A binder for this site has to cover aromatic and aliphatic side chains, many of them on loops, while accommodating the polar and charged groups that lie among them. Burying nonpolar surface is favorable, but burying a polar group without a partner is costly. The target is an NADP-dependent oxidoreductase domain-containing protein from Oryza, possibly a single domain of it, and the binder is a 67-residue miniprotein.

Target sequence: MAVVVPEAVLRHGDARPMPAVGMGVAEYPSTPERTRDAVLAALEVGFRHFDTASLYRTEAPLGEAIAEATRRGLLASREEAFVTTKLWCSRPSGKAYGTNLQMEYVDLYLIHWPISVKPGPMVFPVKKEDVVPFDFGGVWRAMEECHRVGLAKAIGVSNFTTKHLDKQLAVATILPAVNQVN

Starting binder: MTEEEMIEGFRQFFEILIDRFPDEDNESEVIDGYKAVFQYKEGDEYGIATIYRNNVEVARTRVRRPQ

Folding the sequences together gives this model.
Amino acid sequence: MAVVVPEAVLRHGDARPMPAVGMGVAEYPSTPERTRDAVLAALEVGFRHFDTASLYRTEAPLGEAIAEATRRGLLASREEAFVTTKLWCSRPSGKAYGTNLQMEYVDLYLIHWPISVKPGPMVFPVKKEDVVPFDFGGVWRAMEECHRVGLAKAIGVSNFTTKHLDKQLAVATILPAVNQVN
Amino acid sequence: MTEEEMIEGFRQFFEILIDRFPDEDNESEVIDGYKAVFQYKEGDEYGIATIYRNNVEVARTRVRRPQ
Repeated sequence: MAVVVPEAVLRHGDARPMPAVGMGVAEYPSTPERTRDAVLAALEVGFRHFDTASLYRTEAPLGEAIAEATRRGLLASREEAFVTTKLWCSRPSGKAYGTNLQMEYVDLYLIHWPISVKPGPMVFPVKKEDVVPFDFGGVWRAMEECHRVGLAKAIGVSNFTTKHLDKQLAVATILPAVNQVN
Repeated sequence: MTEEEMIEGFRQFFEILIDRFPDEDNESEVIDGYKAVFQYKEGDEYGIATIYRNNVEVARTRVRRPQ
């Protein structure tokens, strides 16, 4: 039985209203099967908003769970789910970003932290000597491209201070839909 | 990556954050089943990073603003 939850209309972008209650999709020790099964269980009890990130390494099993739920008829279509993922700071600016969700689009795509590092693989921990000034314009233009090509229905930021927001708004053509904080 | 390496990694990450975002007072991040919560008030000499694995505290460390 699906549980009806409140939804928030995002002011910018083309996303459906965002379910106010979401499931964060991260776990350790992670296996894809355990992650997929947890998401399927959440769908059974009515969750329709799922929050992942490339850093969490849970994009692929989340995508698999949603595909499986659609095959089972637990979801009528992909559009019934609201999926948020996040860009990690190691991605180069100026290119459209991809995900491991194996989906045509995400509902909300966020800059994970207002931090940039030298181009390279996703590595944790971030080394201080690799940190460079955050490229508000370059990174946001790449996020706007993701929106333009239909990869992301809405784009936003996460963990931005008011000073970061001021700088971001000064260069944005498409305004961030949210600033998601913990 | 060992638990000790993960704990030090979080400490270094929050050190970057406190250096770059001195006005932050609470932050958190999750990697490979570890969750770290950083608490810092502006003006304090250091903040406290608490690291959990499977919701159990496994470490607590100080994060000092770089001089």

Every structure and effect described here is computed, and none is confirmed by experiment.

At the start, the binder's first helix lays F10, F13, I16 and L17 against a largely nonpolar target surface that includes W88, W113, I115, F124 and V126. Binder F21, in the following loop, meets target P114 and H164. From the first strand, binder E29 hydrogen-bonds to target H112 and W113, and just beyond it binder D32 forms a salt bridge with target R57. Substitutions always refer to the binder, and each round is compared with the current lead, initially this design.

Round 1 combines F10W and S28W and is predicted to weaken binding. In the current lead, helix residue F10 rests on target F124, while strand residue S28 only grazes target W113 and N182. The variant cannot be placed with confidence. One or both indole rings may be too bulky, but their effects cannot be separated.

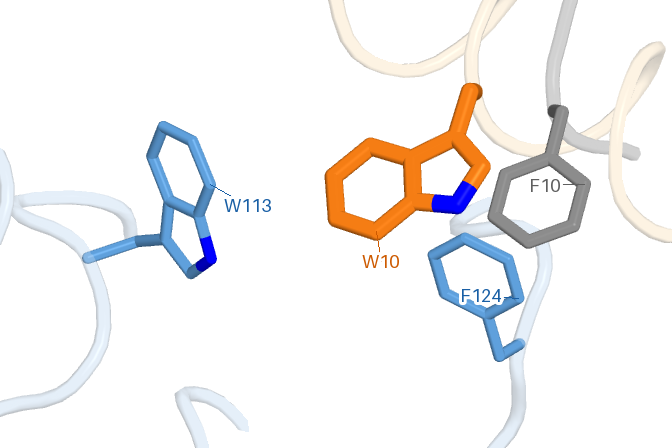
Binder F10W near target W113 and F124, with the old side chain in gray, the new one in orange and target residues in blue. These views use one predicted model apiece and draw its polar contacts as dashes; a bond that most other predictions lack is treated as absent in the text.

In round 2, F21N with R53Q is predicted to be neutral, and the current lead stays. The smaller, polar N21 keeps the loop's contact with target H164 but gives up P114. Position 53, on the third strand, makes no consistent target contact as either residue. The ring at 21 therefore seems to contribute little in this design.

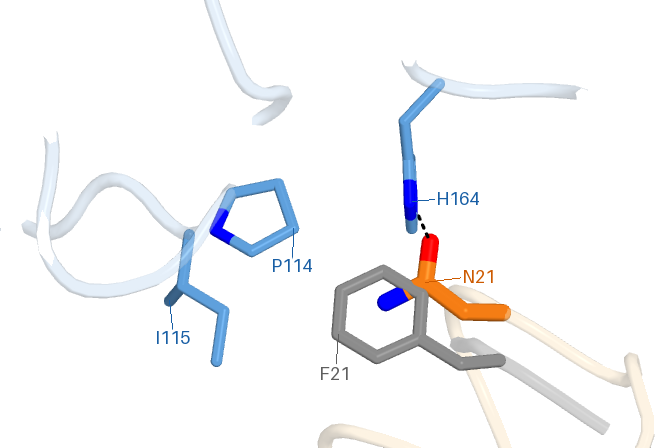
Binder F21N with target P114, I115 and H164.

The F13L and L17I variant of round 3 ranks lower. Both positions lie on the first helix, where F13 nestles among target W88, W113, I115, F124 and V126, and L17 touches W113 and I115. No reliable binding mode emerges. Leucine may underfill the space left by the ring, although the β-branched isoleucine could also disturb the helix.

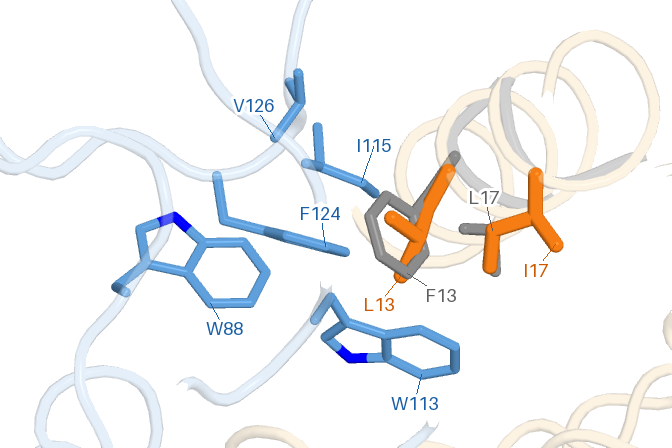
Binder F13L and L17I with target W88, W113, I115, F124 and V126.

Round 4 tests F21Y alone, which ranks level with the current lead and is not retained. Tyrosine preserves the contacts with target P114 and H164 and adds a hydrogen bond to the P114 backbone. That bond may do little more than repay the cost of stripping water from the hydroxyl.

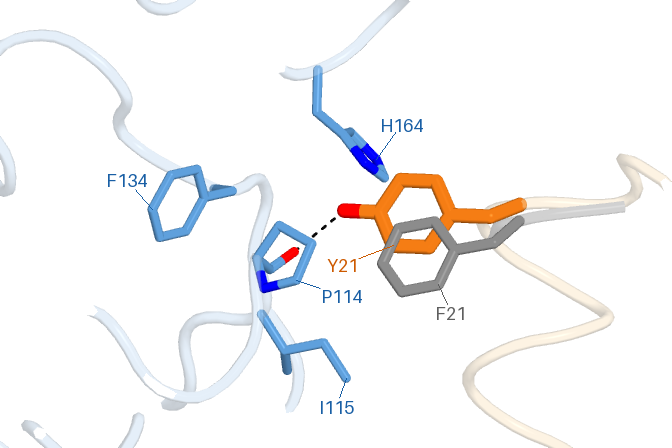
Binder F21Y with target P114, I115, F134 and H164.

M1Q and F13P, paired in round 5, are predicted to be deleterious. The terminal M1 lies against target P125 in the current lead, whereas the variant's position on the target is uncertain. Proline is the likelier cause, since it removes the ring at 13 and a backbone hydrogen-bond donor within the helix, but the glutamine is not tested separately.

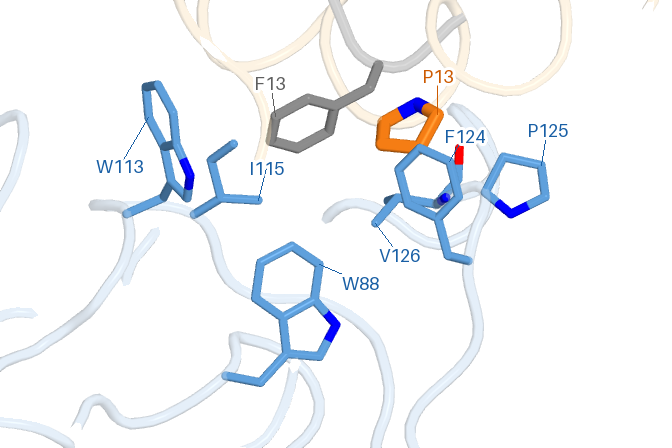
Binder F13P, laid onto the earlier design's pose, with target W88, W113, I115, F124, P125 and V126.

Round 6 introduces V30P and D32G, which together are expected to hurt. Strand residue V30 originally touches target A26, and loop residue D32 pairs with target R57. The variant has no dependable docked structure. Glycine cannot form the salt bridge and proline fits poorly in most strands, so either could be responsible.

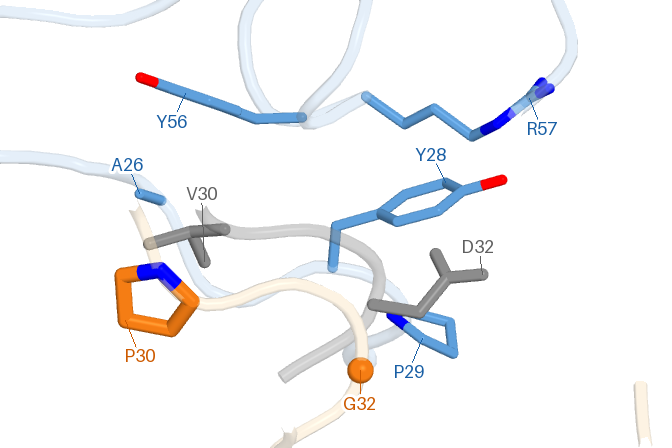
Binder D32G and V30P with target A26, Y28, P29, Y56 and R57.

For F10L with E29R, in round 7, the predicted effect is neutral, and neither is kept. Leucine replaces the ring that meets target F124. Arginine reverses the charge of a strand residue that leans on target L55 and hydrogen-bonds to H112 and W113. The contacts do not explain the unchanged rank, and because the variant's placement is unreliable, it is weak evidence that these positions tolerate change.

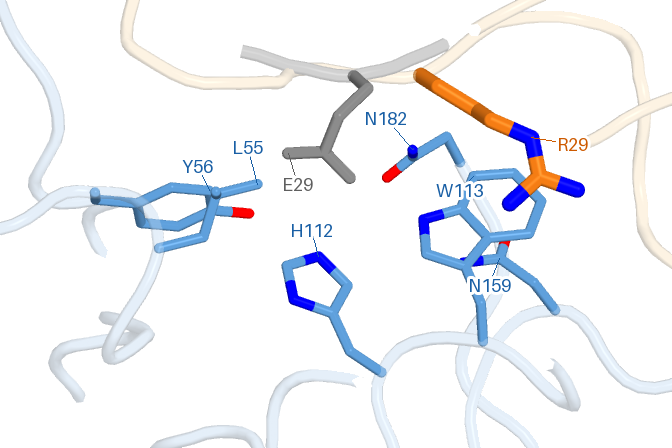
Binder E29R, laid onto the earlier design's pose, with target L55, Y56, H112, W113, N159 and N182.

With F13Y alone, the round 8 design is predicted to bind more weakly. Its orientation on the target is unresolved, yet the only chemical difference is a hydroxyl at the tip of the ring. Among target W88, W113, I115, F124 and V126, that group plausibly loses its water without finding a good partner.

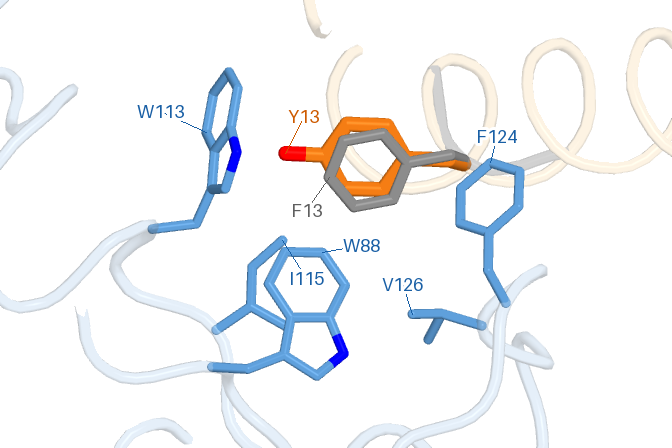
Binder F13Y, laid onto the earlier design's pose, with target W88, W113, I115, F124 and V126.

Round 9 brings Q12R together with S28G and ranks lower. Both original residues are marginal contacts: helix residue Q12 brushes target P125 and V126, and S28 skims target W113 and N182. No trustworthy complex is obtained, and such light contacts do not account for the loss. Glycine might loosen the strand, or the added charge might be poorly placed.

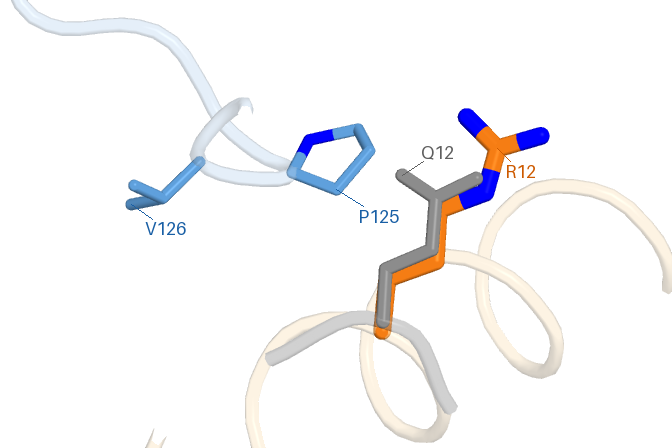
Binder Q12R with target P125 and V126.

In round 10, F13W is predicted to strengthen binding greatly and becomes the current lead. The indole keeps target W88, W113, I115 and V126, loses F124 and newly reaches C89. Elsewhere, binder M1 gains target F124, binder V30 gains target Y56, and binder D32 forms a backbone-to-backbone hydrogen bond with Y56, while binder L17 loses target I115. The single substitution isolates the effect. A broad, mostly nonpolar ring system appears to fill this site better than phenylalanine, without the projecting hydroxyl of tyrosine.

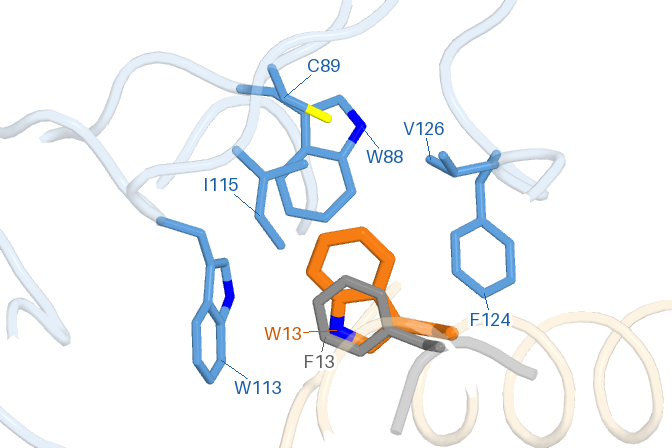
Binder F13W with target W88, C89, W113, I115, F124 and V126.

Round 11 adds E27A and I31V on the first strand, a pair predicted to be beneficial and carried forward. Binder E27 lies against target W113, which alanine only grazes, while V31 keeps the contacts of I31 with target L55 and F124. Binder W13 now reaches target F124 as well, and the backbone bond from binder D32 to target Y56 disappears. Removing a carboxylate beside an aromatic surface may help, as may a closer fit from the smaller side chains; neither substitution can be credited alone.

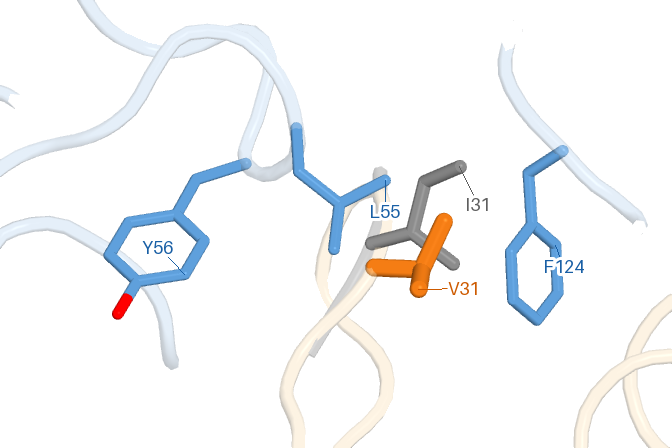
Binder I31V with target L55, Y56 and F124.

The round 12 substitutions, I16W and V30Y, are predicted to weaken binding severely. On the helix, W16 retains target K128 and V131 but trades V126 for I115. On the strand, Y30 keeps target A26 and Y56 and adds packing and a hydrogen bond with target E27. Meanwhile, binder M1, F21 and D32 lose contacts with target P125, T161 and R57, respectively. One or both large rings may shift the binder enough to outweigh the local gains.

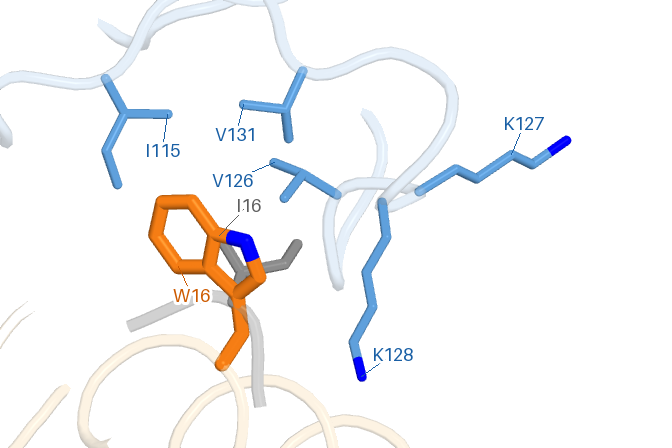
Binder I16W with target I115, V126, K127, K128 and V131.

In round 13, F14L with R20A is expected to help, and both enter the current lead. Helix position 14 has no persistent target contact before or after, and A20 gives up the arginine's hydrogen bond to the backbone of target V132. Binder W13 also loses target F124. In exchange, binder E15 meets target K128, binder E24 meets target T161, and binder D23 forms a salt bridge with target K163. Removing a long cationic side chain may let the binder settle nearer these lysines, though an indirect effect of L14 is also possible.

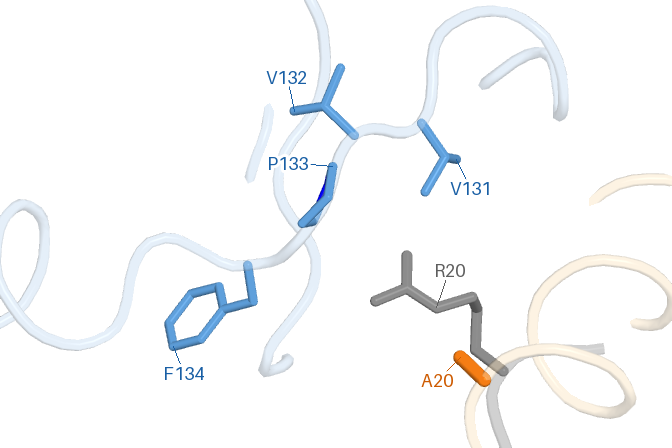
Binder R20A with target V131, V132, P133 and F134.

Round 14 applies F21Y to this newer background, where it is predicted to be deleterious and is set aside. By now F21 lies against target W113, P114, I115, T161 and H164. Tyrosine loses I115 and hydrogen-bonds to the backbone of target N159. The ring seems more enclosed than in round 4, so accommodating a hydroxyl may cost more than the bond returns.

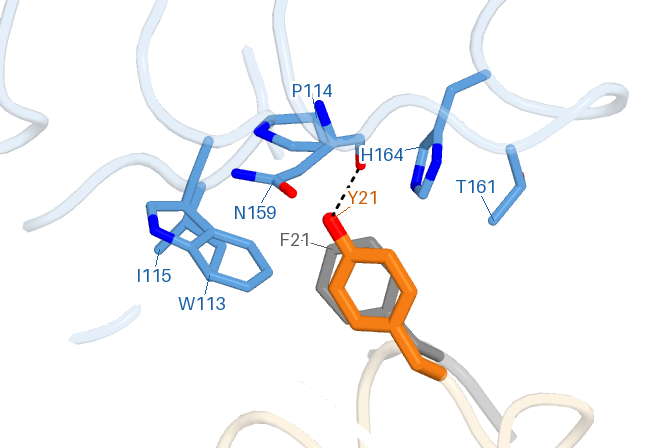
Binder F21Y with target W113, P114, I115, N159, T161 and H164.

Combining F21Y with D25L in round 15 gives a design predicted to bind more tightly, which becomes the current lead. Y21 makes the same contacts as in round 14, and strand position 25 has no lasting target contact as either residue. Binder A20 gains target I115, binder A27 settles on target W113, and binder D19 goes from simply touching target K128 to a salt bridge, while binder E24 loses target T161. Comparison with round 14 assigns the gain to D25L, at least when Y21 is present. Leucine may act indirectly by stabilizing the start of the strand, where aspartate is generally less favorable.

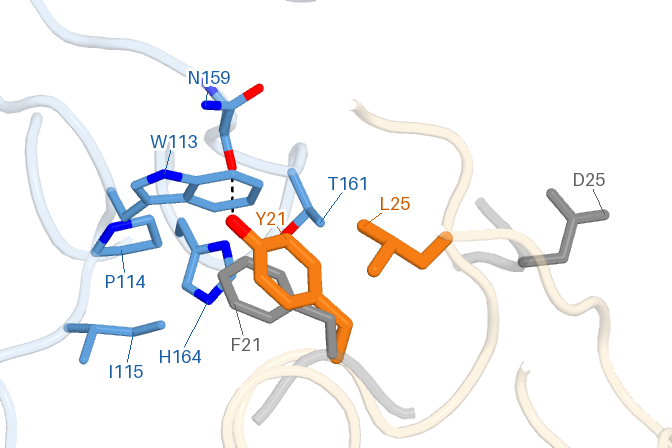
Binder F21Y and D25L with target W113, P114, I115, N159, T161 and H164.

The best design overall carries F13W, F14L, R20A, F21Y, D25L, E27A and I31V. It ranks far higher than the starting binder, and its interface is predicted with confidence.

Final binder: MTEEEMIEGFRQWLEILIDAYPDELNASEVVDGYKAVFQYKEGDEYGIATIYRNNVEVARTRVRRPQ

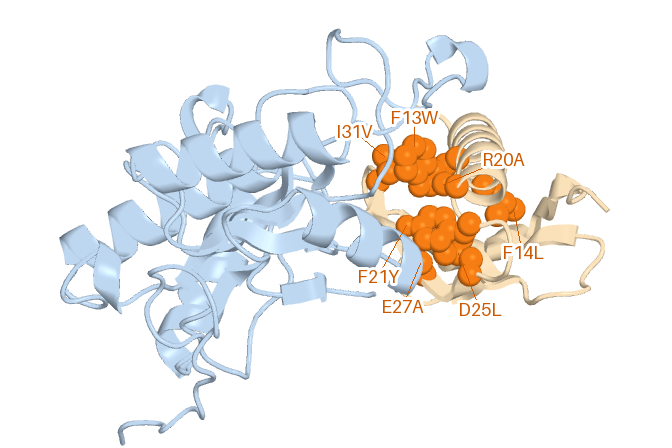
The whole final complex, with the target in pale blue, the binder in pale orange and side chains that differ from the start as orange spheres.

The predictions favor, above all, tryptophan at binder position 13, set against target W88, C89, W113, I115 and V126. Around it, the favored design keeps nonpolar side chains: M6 and F10 on target F124, I16 on target V126 and V131, L17 on target W113, and V31 on target L55 and F124. Binder E29 supplies hydrogen bonds to target H112 and W113, although its necessity is not established. At the rim, acidic binder residues D19 and D23 complement target K128 and K163. Small residues at binder positions 20 and 27 are favored as parts of paired substitutions. An aromatic ring at 21 fits between target P114 and H164, with tyrosine ranking higher only alongside L25.

The predictions disfavor tyrosine at binder position 13, as well as the combinations that put leucine or proline there. They also argue against large rings added together at 10 and 28 or at 16 and 30, and against the pairs that bring glycine or proline into or beside the first strand. An extra hydrogen bond is not by itself expected to strengthen binding at this site, whereas a residue that makes no steady contact with the target can still improve the predicted interface.